Side-chain swaps in a nanobody against zebrafish UPF0764 protein C16orf89 homolog

The target is UPF0764 protein C16orf89 homolog from Danio rerio: DVIDNILMSLSKGITYFDMQGSNINLDGVVGYIILQAQLREATRTWPHSDFLSLSQRAAAISMLKRLSKSLSTAASTLQETDPKYFKEFEPILDSSFWSLPGEWSSTDPSLVYTSVRAMECYDEHMSDKCMTFLLGTWKDNGTPCIVTKTCRDTMTQFGCPHYSLSHQLLYFMIGTMKGCSKMLKGDLRLSRVNITVGHYKRIFCSNMMKSNQDIFKNSLTGQMQDIFIENILLCGLVGFSDFYKLDWLQSILTWQDQEAGCFGKEEDISHIFEEFLDAPHKRVKRREKTLTDGCSSHMTGVAVSALGGFLNFYLSEQDITKRPII

The starting nanobody, numbered sequentially along its chain: DVQLVESGGGLVQPGGSLRLSCAASGFTFSGTVVGWFRQAPGKEREFIGAISGKGDSLFYAVEEKGRFTISRDNSKNTLYLQMNSLRPEDTAVYYCAKAEGFPLTDESSYDYWGQGTLVTVSS

Structure prediction before any mutation:
């Protein structure tokens, strides 16, 4: 049963968080915040069709209670250990910030770029800055929903790879969830382009789908696993259910460390370290954090929240009231 | 051997309607963004709109304000442009085009073009 396999994996991931949550950085904690939102919705809308379904729902309720307790402690720890980053992103550390999809859609392969840049289009500092303008955290008591020309140009450019692509999507997701839709739409019209926020999300997710298809076919290395899962997490949250593929789920489940319950565990990182010698200290400290047990904070976070997306999708597939009559 | 052939142009009175068709061949139509442009006398070619391969993403120029509707029939390899409430300034040669890249609003992003069909709106 696919629901049982997801619940078992999430339980291990929550146990990991119970034990290591004070060591997980902000990016990892956001994944558990999103999972909290996903479990809350799942338990509220769980189909009540038989005893197995009731048992599964009870397990999800138990996990939600455990997760909620651990999240309050982890948030307090983040405020102490990384106060600037915490202040910048505090609004997304609330599960009510994250909207879940009300209906499902699919990507469109005709919207895939003919060429993709070899290098990321911008760094994480640029994307963080643009997001703080949306959140209103760019300074103390800052005005939210600010869309600068630099951020508009950066976040609407086409052809970006990997993380710069996924962060373009995340920018529009955060803007929408913060309530900036009017400012985002108005600014796009000033650029004399009649491309809506919804169009950008579909273009970006169609390219994230192509990227995932290529990764799945050719290169499932540890580094590529992180972006693979992130694409599923983000595009699934937008509502693109074609990311919820059974063989992709099965792969993600095999990547979980069965004893620790985390993702991205590395025993020997010398070959990966050689690839990032020029800038490993700043990026690892803020965006990515490898814990003392070898686990990746970021990959663990995106994996549990992607799995939460799979849970909600497969539960909606079991809802008899929503199935087409054949 | 990619071909795009527009049809349905002609003379129409202001306030009238016209439906243009574009027959496509030589490529996988259902997997390709296709679009409409027009060129009025003495002006540069101007983007009207585009439609994704599945037909579920529609991109319109800001200036059209809902008078034009783009659709496609993938079983017939045909792109359509429904034009309503036509005005004399809509007089132009209308072109369909096959997208090659982004941005979809730039004519440089389209690699194959039809010959065009003339639409004249006059009283």
């Amino acid at each position: 049963d696919v629901i049982d396999n997801i619940l078992m994996s999430l339980s291990k991931g929550i146990t990991y968080f119970d034990m290591q949550g004070s060591n997980i950085n902000l990016d990892g904690v956001v994944g558990y915040i999103i999972l909290q939102a996903q479990l809350r919705e799942a338990t509220r809308t769980w189909p009540h069709s038989d005893f197995l379904s009731l048992s599964q729902r009870a397990a999800a309720i138990s996990m939600l209670k455990r997760l909620s307790k651990s999240l309050s402690t982890a948030a307090s720890t983040l405020q102490e250990t990384d106060p600037k980053y915490f202040k910048e992103f505090e609004p997304i550390l609330d599960s009510s910030f994250w909207s879940l999809p009300g209906e499902w859609s699919s990507t469109d392969p005709s919207l895939v770029y003919t060429s993709v840049r070899a290098m990321e289009c911008y760094d994480e500092h640029m994307s963080d800055k643009c997001m703080t303008f949306l959140l209103g955290t760019w300074k103390d008591n800052g005005t939210p929903c600010i869309v600068t020309k630099t951020c508009r140009d950066t976040m609407t450019q086409f052809g970006c790879p990997h993380y710069s692509l996924s962060h373009q999507l995340l920018y529009f997701m955060i803007g929408t969830m913060k309530g900036c839709s009017k400012m985002l739409k108005g600014d796009l019209r000033l650029s004399r382009v009649n491309i809506t926020v919804g169009h950008y999300k579909r273009i970006f997710c169609s390219n994230m789908m192509k990227s995932n298809q290529d990764i799945f076919k050719n290169s499932l290395t540890g580094q590529m696993q992180d972006i693979f899962i992130e694409n599923i997490l983000l595009c699934g949250l937008v509502g693109f259910s074609d990311f919820y593929k059974l063989d992709w789920l099965q792969s993600i489940l095999t990547w979980q460390d069965q004893e620790a319950g985390c993702f991205g565990k590395e025993e020997d990182i010398s070959h990966i370290f050689e690839e990032f010698l020029d800038a490993p200290h700043k990026r690892v400290k803020r965006r990515e954090k490898t814990l003392t047990d070898g686990c990746s904070s970021h990959m663990t976070g995106v994996a549990v929240s992607a799995l939460g997306g799979f849970l909600n999708f497969y539960l909606s597939e079991q809802d008899i009231t929503k199935r087409p009559i054949i | 051997d990619v071909q795009l052939v527009e049809s349905g142009g002609g003379l129409v009175q202001p306030g009238g309607s016209l439906r243009l068709s574009c027959a496509a061949s030589g490529f996988t139509f259902s997997g390709t963004v296709v679009g409409w442009f027009r060129q009025a006398p003495g002006k540069e070619r101007e983007f009207i709109g585009a439609i994704s391969g599945k037909g579920d993403s529609l991109f319109y120029a800001v200036e059209e304000k809902g008078r034009f509707t783009i659709s496609r029939d993938n079983s017939k390899n045909t792109l359509y442009l429904q034009m309503n409430s036509l005005r004399p300034e809509d007089t132009a040669v209308y072109y369909c085009a096959k997208a090659e890249g982004f941005p979809l609003t730039d004519e440089s992003s389209y690699d194959y073009w039809g010959q065009g069909t003339l639409v004249t709106v006059s009283s």

Nothing here is measured; all structures and effects on binding are computed predictions.

Trial 1. In the p.Val33Asn plus p.Thr105Ile variant, predicted binding is weaker than in the starting design, which remains the working design. In CDR1, Asn33 replaces valine's packing against target Ser110 with hydrogen bonds. In CDR3, Ile105 reaches target Ser191, Arg192 and Val193, where threonine has no lasting partner. However, the nanobody shifts, and its Ser52 and Gly53 lose their hydrogen bonds to the target, which may outweigh the gains.

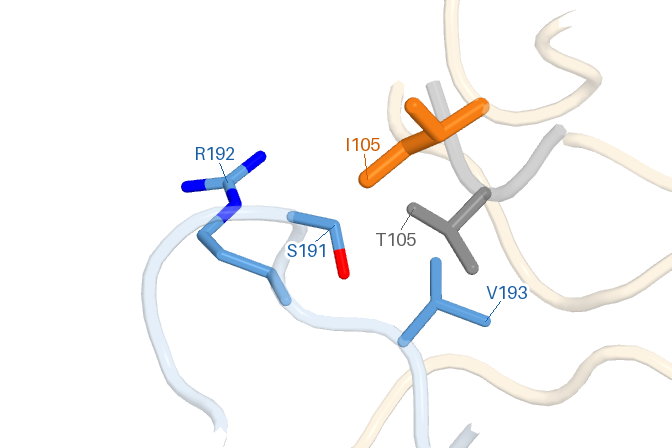
The p.Thr105Ile swap beside target Ser191, Arg192 and Val193, with the old side chain gray, the new one orange and target residues blue. Throughout, dashed lines are the polar contacts of just the one model drawn; a bond that most other predictions lack is treated as absent in the text.

Trial 2. After p.Glu100Tyr and p.Thr105Trp, the nanobody is predicted to bind more loosely, so neither is kept. CDR3 residue 100 bonds to target Thr114 through its backbone with either side chain, while Trp105 gains hydrophobic contact with target Phe158, Val193 and Ile195. These contacts don't explain the decline.

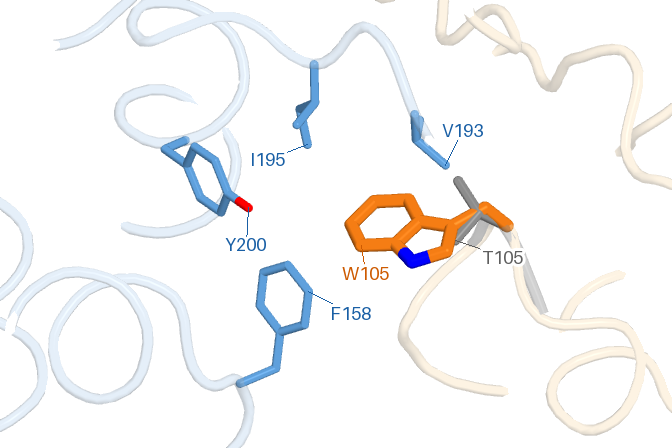
The p.Thr105Trp swap with target Phe158, Val193, Ile195 and Tyr200.

Trial 3. Applied together, p.Gly31Ser and p.Thr105Phe are predicted to be slightly beneficial for binding, and both enter the working design. CDR1 residue 31 only grazes target Ser110, before and after. Phe105 settles against target Val193 and Ile195, and the binder's framework Phe47 also meets that valine. A nonpolar ring suits this patch, though neither swap is tested alone.

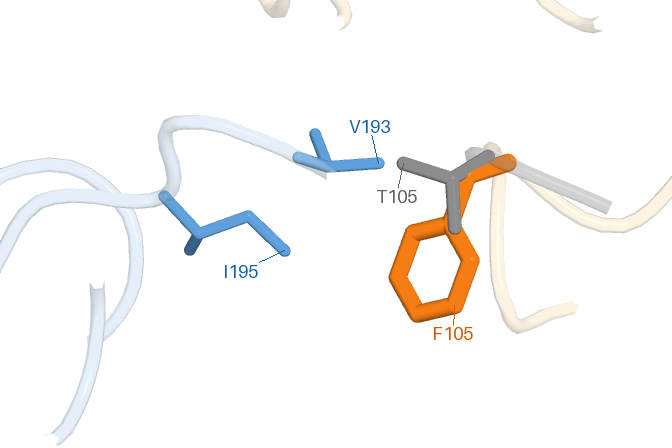
The p.Thr105Phe swap with target Val193 and Ile195.

Trial 4. In the p.Val33His variant, modelled binding is far weaker than in the working design, so valine stays. Val33 rests against target Ser110, whereas the histidine variant cannot be placed reliably on the target. Probably the ring needs more room than this spot offers.

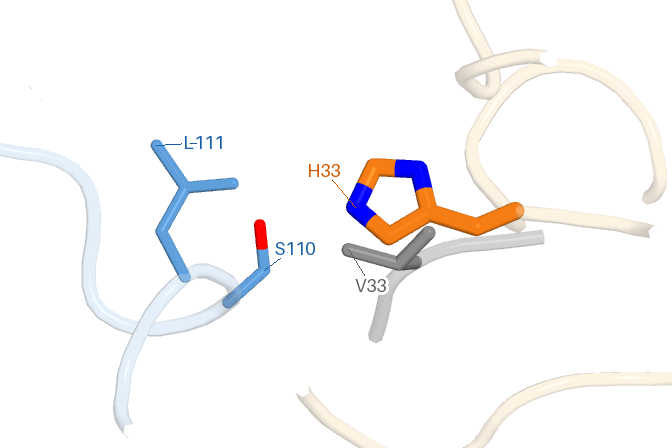
The p.Val33His swap with target Ser110 and Leu111.

Trial 5. After p.Phe59Met and p.Phe105Thr, the nanobody is expected to bind much more loosely, and both are dropped. In CDR2, Phe59 lies against target Leu111, His199 and Ile203, while the binder's Phe105 covers target Val193 and Ile195. Without the two rings, no dependable binding arrangement emerges. Lost hydrophobic packing is a plausible cause, but each swap's share is unknown.

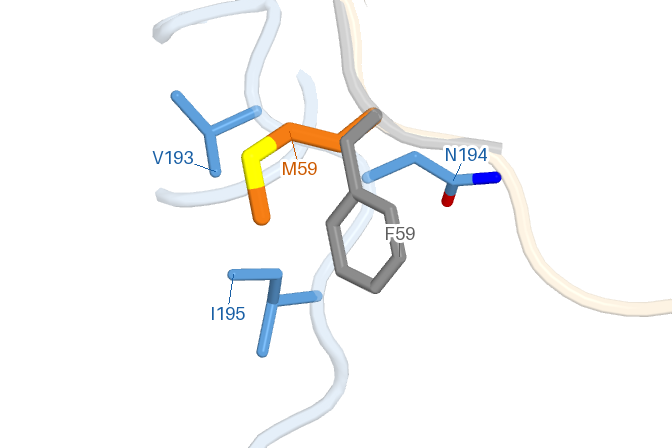
The p.Phe59Met swap with target Val193, Asn194 and Ile195, the old binder overlaid on the new pose.

Trial 6. On its own, p.Phe105Lys is predicted to be highly detrimental to binding, so Phe105 stays. The variant's position on the target is uncertain. Lysine removes the ring from target Val193 and Ile195 and brings a charge toward these nonpolar side chains, which presumably adds a penalty beyond the lost packing.

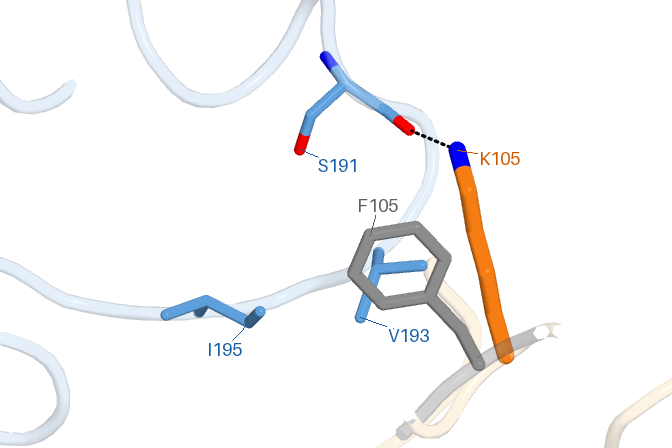
The p.Phe105Lys swap with target Ser191, Val193 and Ile195.

Trial 7. In the p.Val33Ala variant, computed binding is far stronger, and Ala33 joins the working design. Alanine only brushes target Ser110, against which valine packs, so the gains lie elsewhere. The binder's Phe102 forms backbone-to-backbone hydrogen bonds with target Val112 and Thr114, and its Phe105 reaches target Phe158, although its Glu100 loses the bond to target Thr114. The smaller side chain seems to let CDR3 seat more closely, which fits the results with the larger histidine and asparagine.

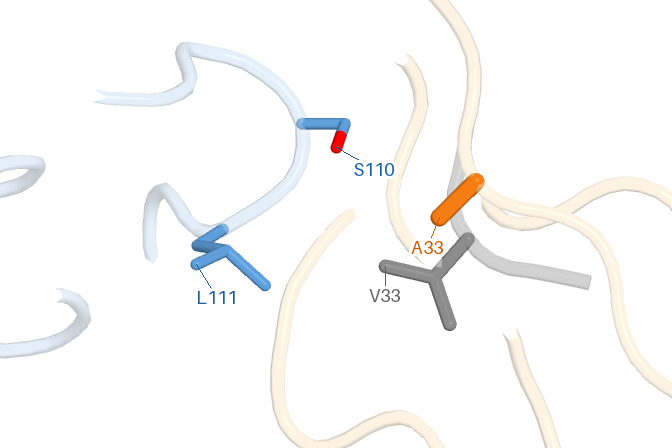
The p.Val33Ala swap with target Ser110 and Leu111.

Trial 8. After p.Phe59His, p.Phe102Tyr and p.Phe105Ser, the nanobody is predicted to bind far more loosely, and none is kept. CDR3's Phe102 normally nestles among target Leu111, Tyr113, Phe158 and Ile203, with the other two phenylalanines covering adjoining surface. Making all three more polar probably undermines this hydrophobic core, but the modelled complex is too uncertain to give new contacts.

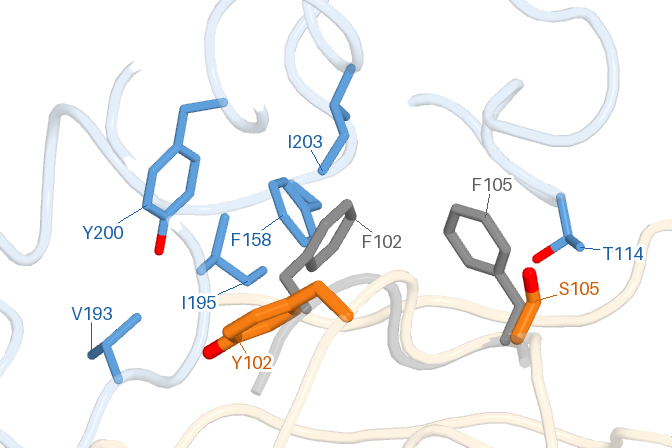
The p.Phe102Tyr and p.Phe105Ser swaps with target Thr114, Phe158, Val193, Ile195, Tyr200 and Ile203, the old binder overlaid on the new pose.

Trial 9. Together, p.Ser52His and p.Phe102Leu are predicted to harm binding severely, leaving the working design unchanged. CDR2's Ser52 hydrogen-bonds to target Asp108 and touches target Leu111, which the binder's Phe102 also contacts. The variant has no trustworthy placement. Histidine may crowd the first site, leucine may underfill the second, or both.

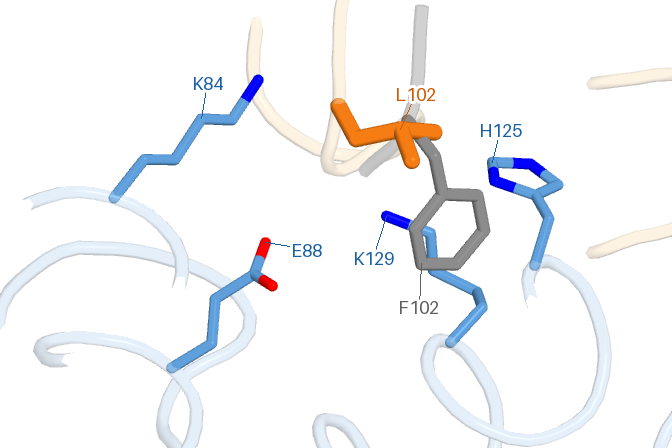
The p.Phe102Leu swap with target Lys84, Glu88, His125 and Lys129, the old binder overlaid on the new pose.

Trial 10. In the variant with p.Glu100Asn, p.Phe102Met and p.Phe105Tyr, predicted binding is slightly weaker, so the swaps are set aside. Binder residue 100 still only skims target Thr114. Met102 keeps phenylalanine's packing partners and backbone bonds and adds packing against target Val112, suggesting that a flexible hydrophobic chain can stand in here. Tyr105 holds target Phe158 and Val193 but loses Ile195, one possible source of the small cost.

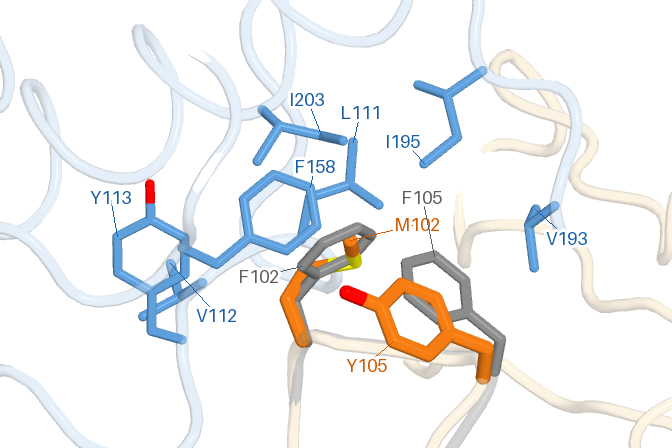
The p.Phe102Met and p.Phe105Tyr swaps with target Leu111, Val112, Tyr113, Phe158, Val193, Ile195 and Ile203.

Trial 11. After p.Glu100Thr, p.Phe102Trp and p.Leu104Phe, the nanobody is expected to bind slightly tighter, and all three CDR3 swaps carry forward. Thr100, like glutamate, hardly meets target Thr114. Trp102 retains phenylalanine's contacts and extends to target Ile195, which the binder's Phe105 gives up. Phe104 presses against target Ser110 and Leu111, which leucine scarcely reaches. The larger side chains plausibly fill the interface better, though no single swap can be credited.

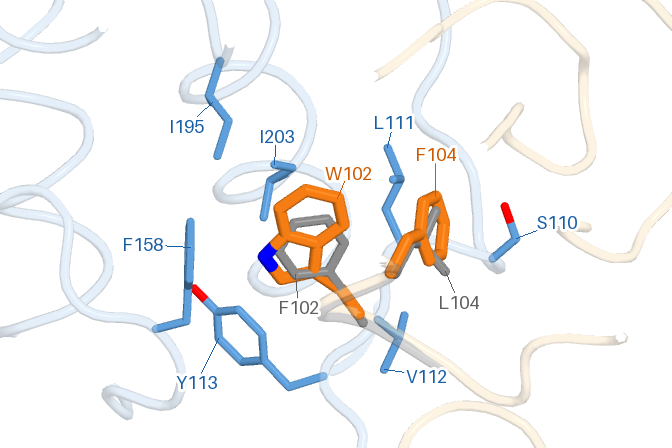
The p.Phe102Trp and p.Leu104Phe swaps with target Ser110, Leu111, Val112, Tyr113, Phe158, Ile195 and Ile203.

Trial 12. Applied to the working design, p.Ser52Trp and p.Asp56Glu are predicted to be strongly detrimental, and neither is retained. Trp52 keeps serine's contacts with target Asp108 and Leu111, but Glu56 loses aspartate's salt bridge to target Arg202 despite carrying the same charge. Nearby in CDR2, Gly53 and Lys54 lose hydrogen bonds to target Ser110 and Ser106, respectively. Added bulk at either position may unseat this loop.

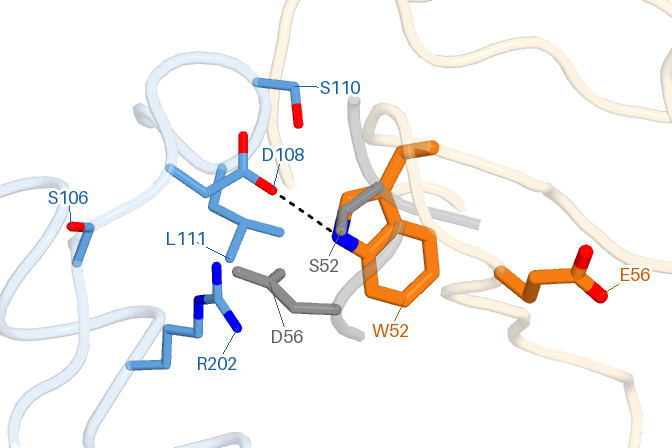
The p.Ser52Trp and p.Asp56Glu swaps with target Ser106, Asp108, Ser110, Leu111 and Arg202.

Trial 13. In the p.Trp102Tyr variant, binding is expected to be weaker, so tryptophan stays. Tyrosine preserves the backbone bonds and most packing but misses target Ile195, and the binder's Phe104 slips off target Ser110. This single swap suggests that the site prefers tryptophan's broad ring system to a smaller ring tipped with a hydroxyl.

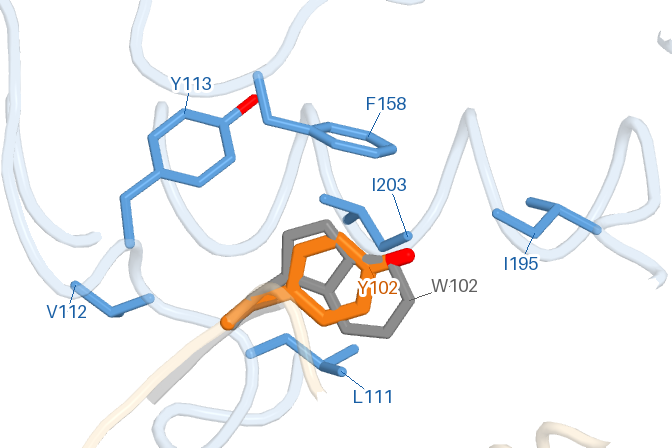
The p.Trp102Tyr swap with target Leu111, Val112, Tyr113, Phe158, Ile195 and Ile203.

Trial 14. After p.Ala33Asn, p.Asp56Asn and p.Phe104Arg, the nanobody is predicted to bind far more loosely, and all three are discarded. No convincing complex emerges, so the reasons are inferred from the old contacts. Asn33 adds bulk beside target Ser110, Asn56 lacks the charge that pairs with target Arg202, and Arg104 puts a charge where a ring lies against target Leu111. Any of these could contribute.

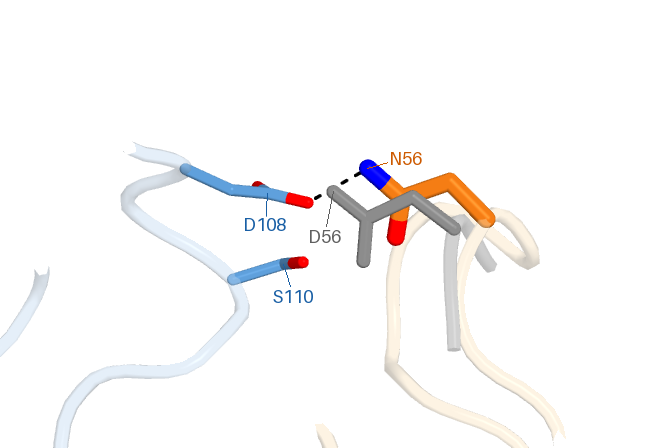
The p.Asp56Asn swap with target Asp108 and Ser110, the old binder overlaid on the new pose.

The best of the series is the trial 11 design, predicted to bind far better than the start. It carries p.Gly31Ser, p.Val33Ala, p.Glu100Thr, p.Phe102Trp, p.Leu104Phe and p.Thr105Phe.

Its sequence is: DVQLVESGGGLVQPGGSLRLSCAASGFTFSSTAVGWFRQAPGKEREFIGAISGKGDSLFYAVEEKGRFTISRDNSKNTLYLQMNSLRPEDTAVYYCAKATGWPFFDESSYDYWGQGTLVTVSS

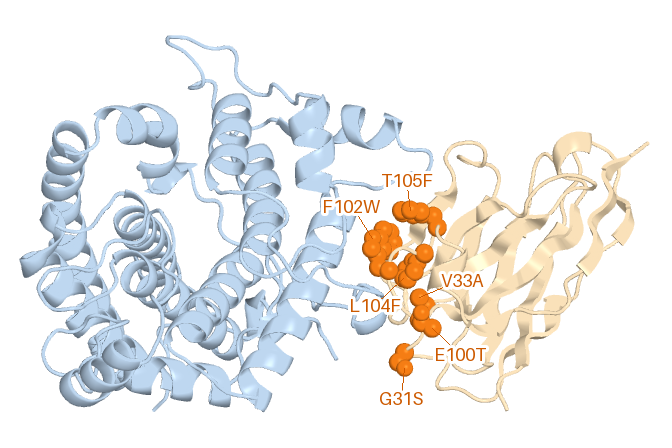
The whole final complex, with the target pale blue, the binder pale orange and side chains that differ from the start as orange spheres.

For this target, the predictions favor large hydrophobic side chains in CDR3. Trp102 spans target Leu111, Tyr113, Phe158, Ile195 and Ile203 while its backbone pairs with target Val112 and Thr114. The binder's Phe104, Phe105 and CDR2 Phe59 extend that packing. Binder position 33 does best small, with alanine giving the largest predicted gain despite making little contact.

Around this core, the favored design keeps polar anchors: binder Ser52, Gly53 and Lys54 along the target stretch from Ser106 to Ser110, and salt bridges from binder Asp56 and Glu63 to target Arg202 and Arg192, respectively. On the binder, single swaps argue against bulk at 33, lysine at 105 and tyrosine in place of Trp102. Combined swaps argue, less directly, against enlarging Ser52, replacing Asp56 or Phe59, and placing a charge at 104.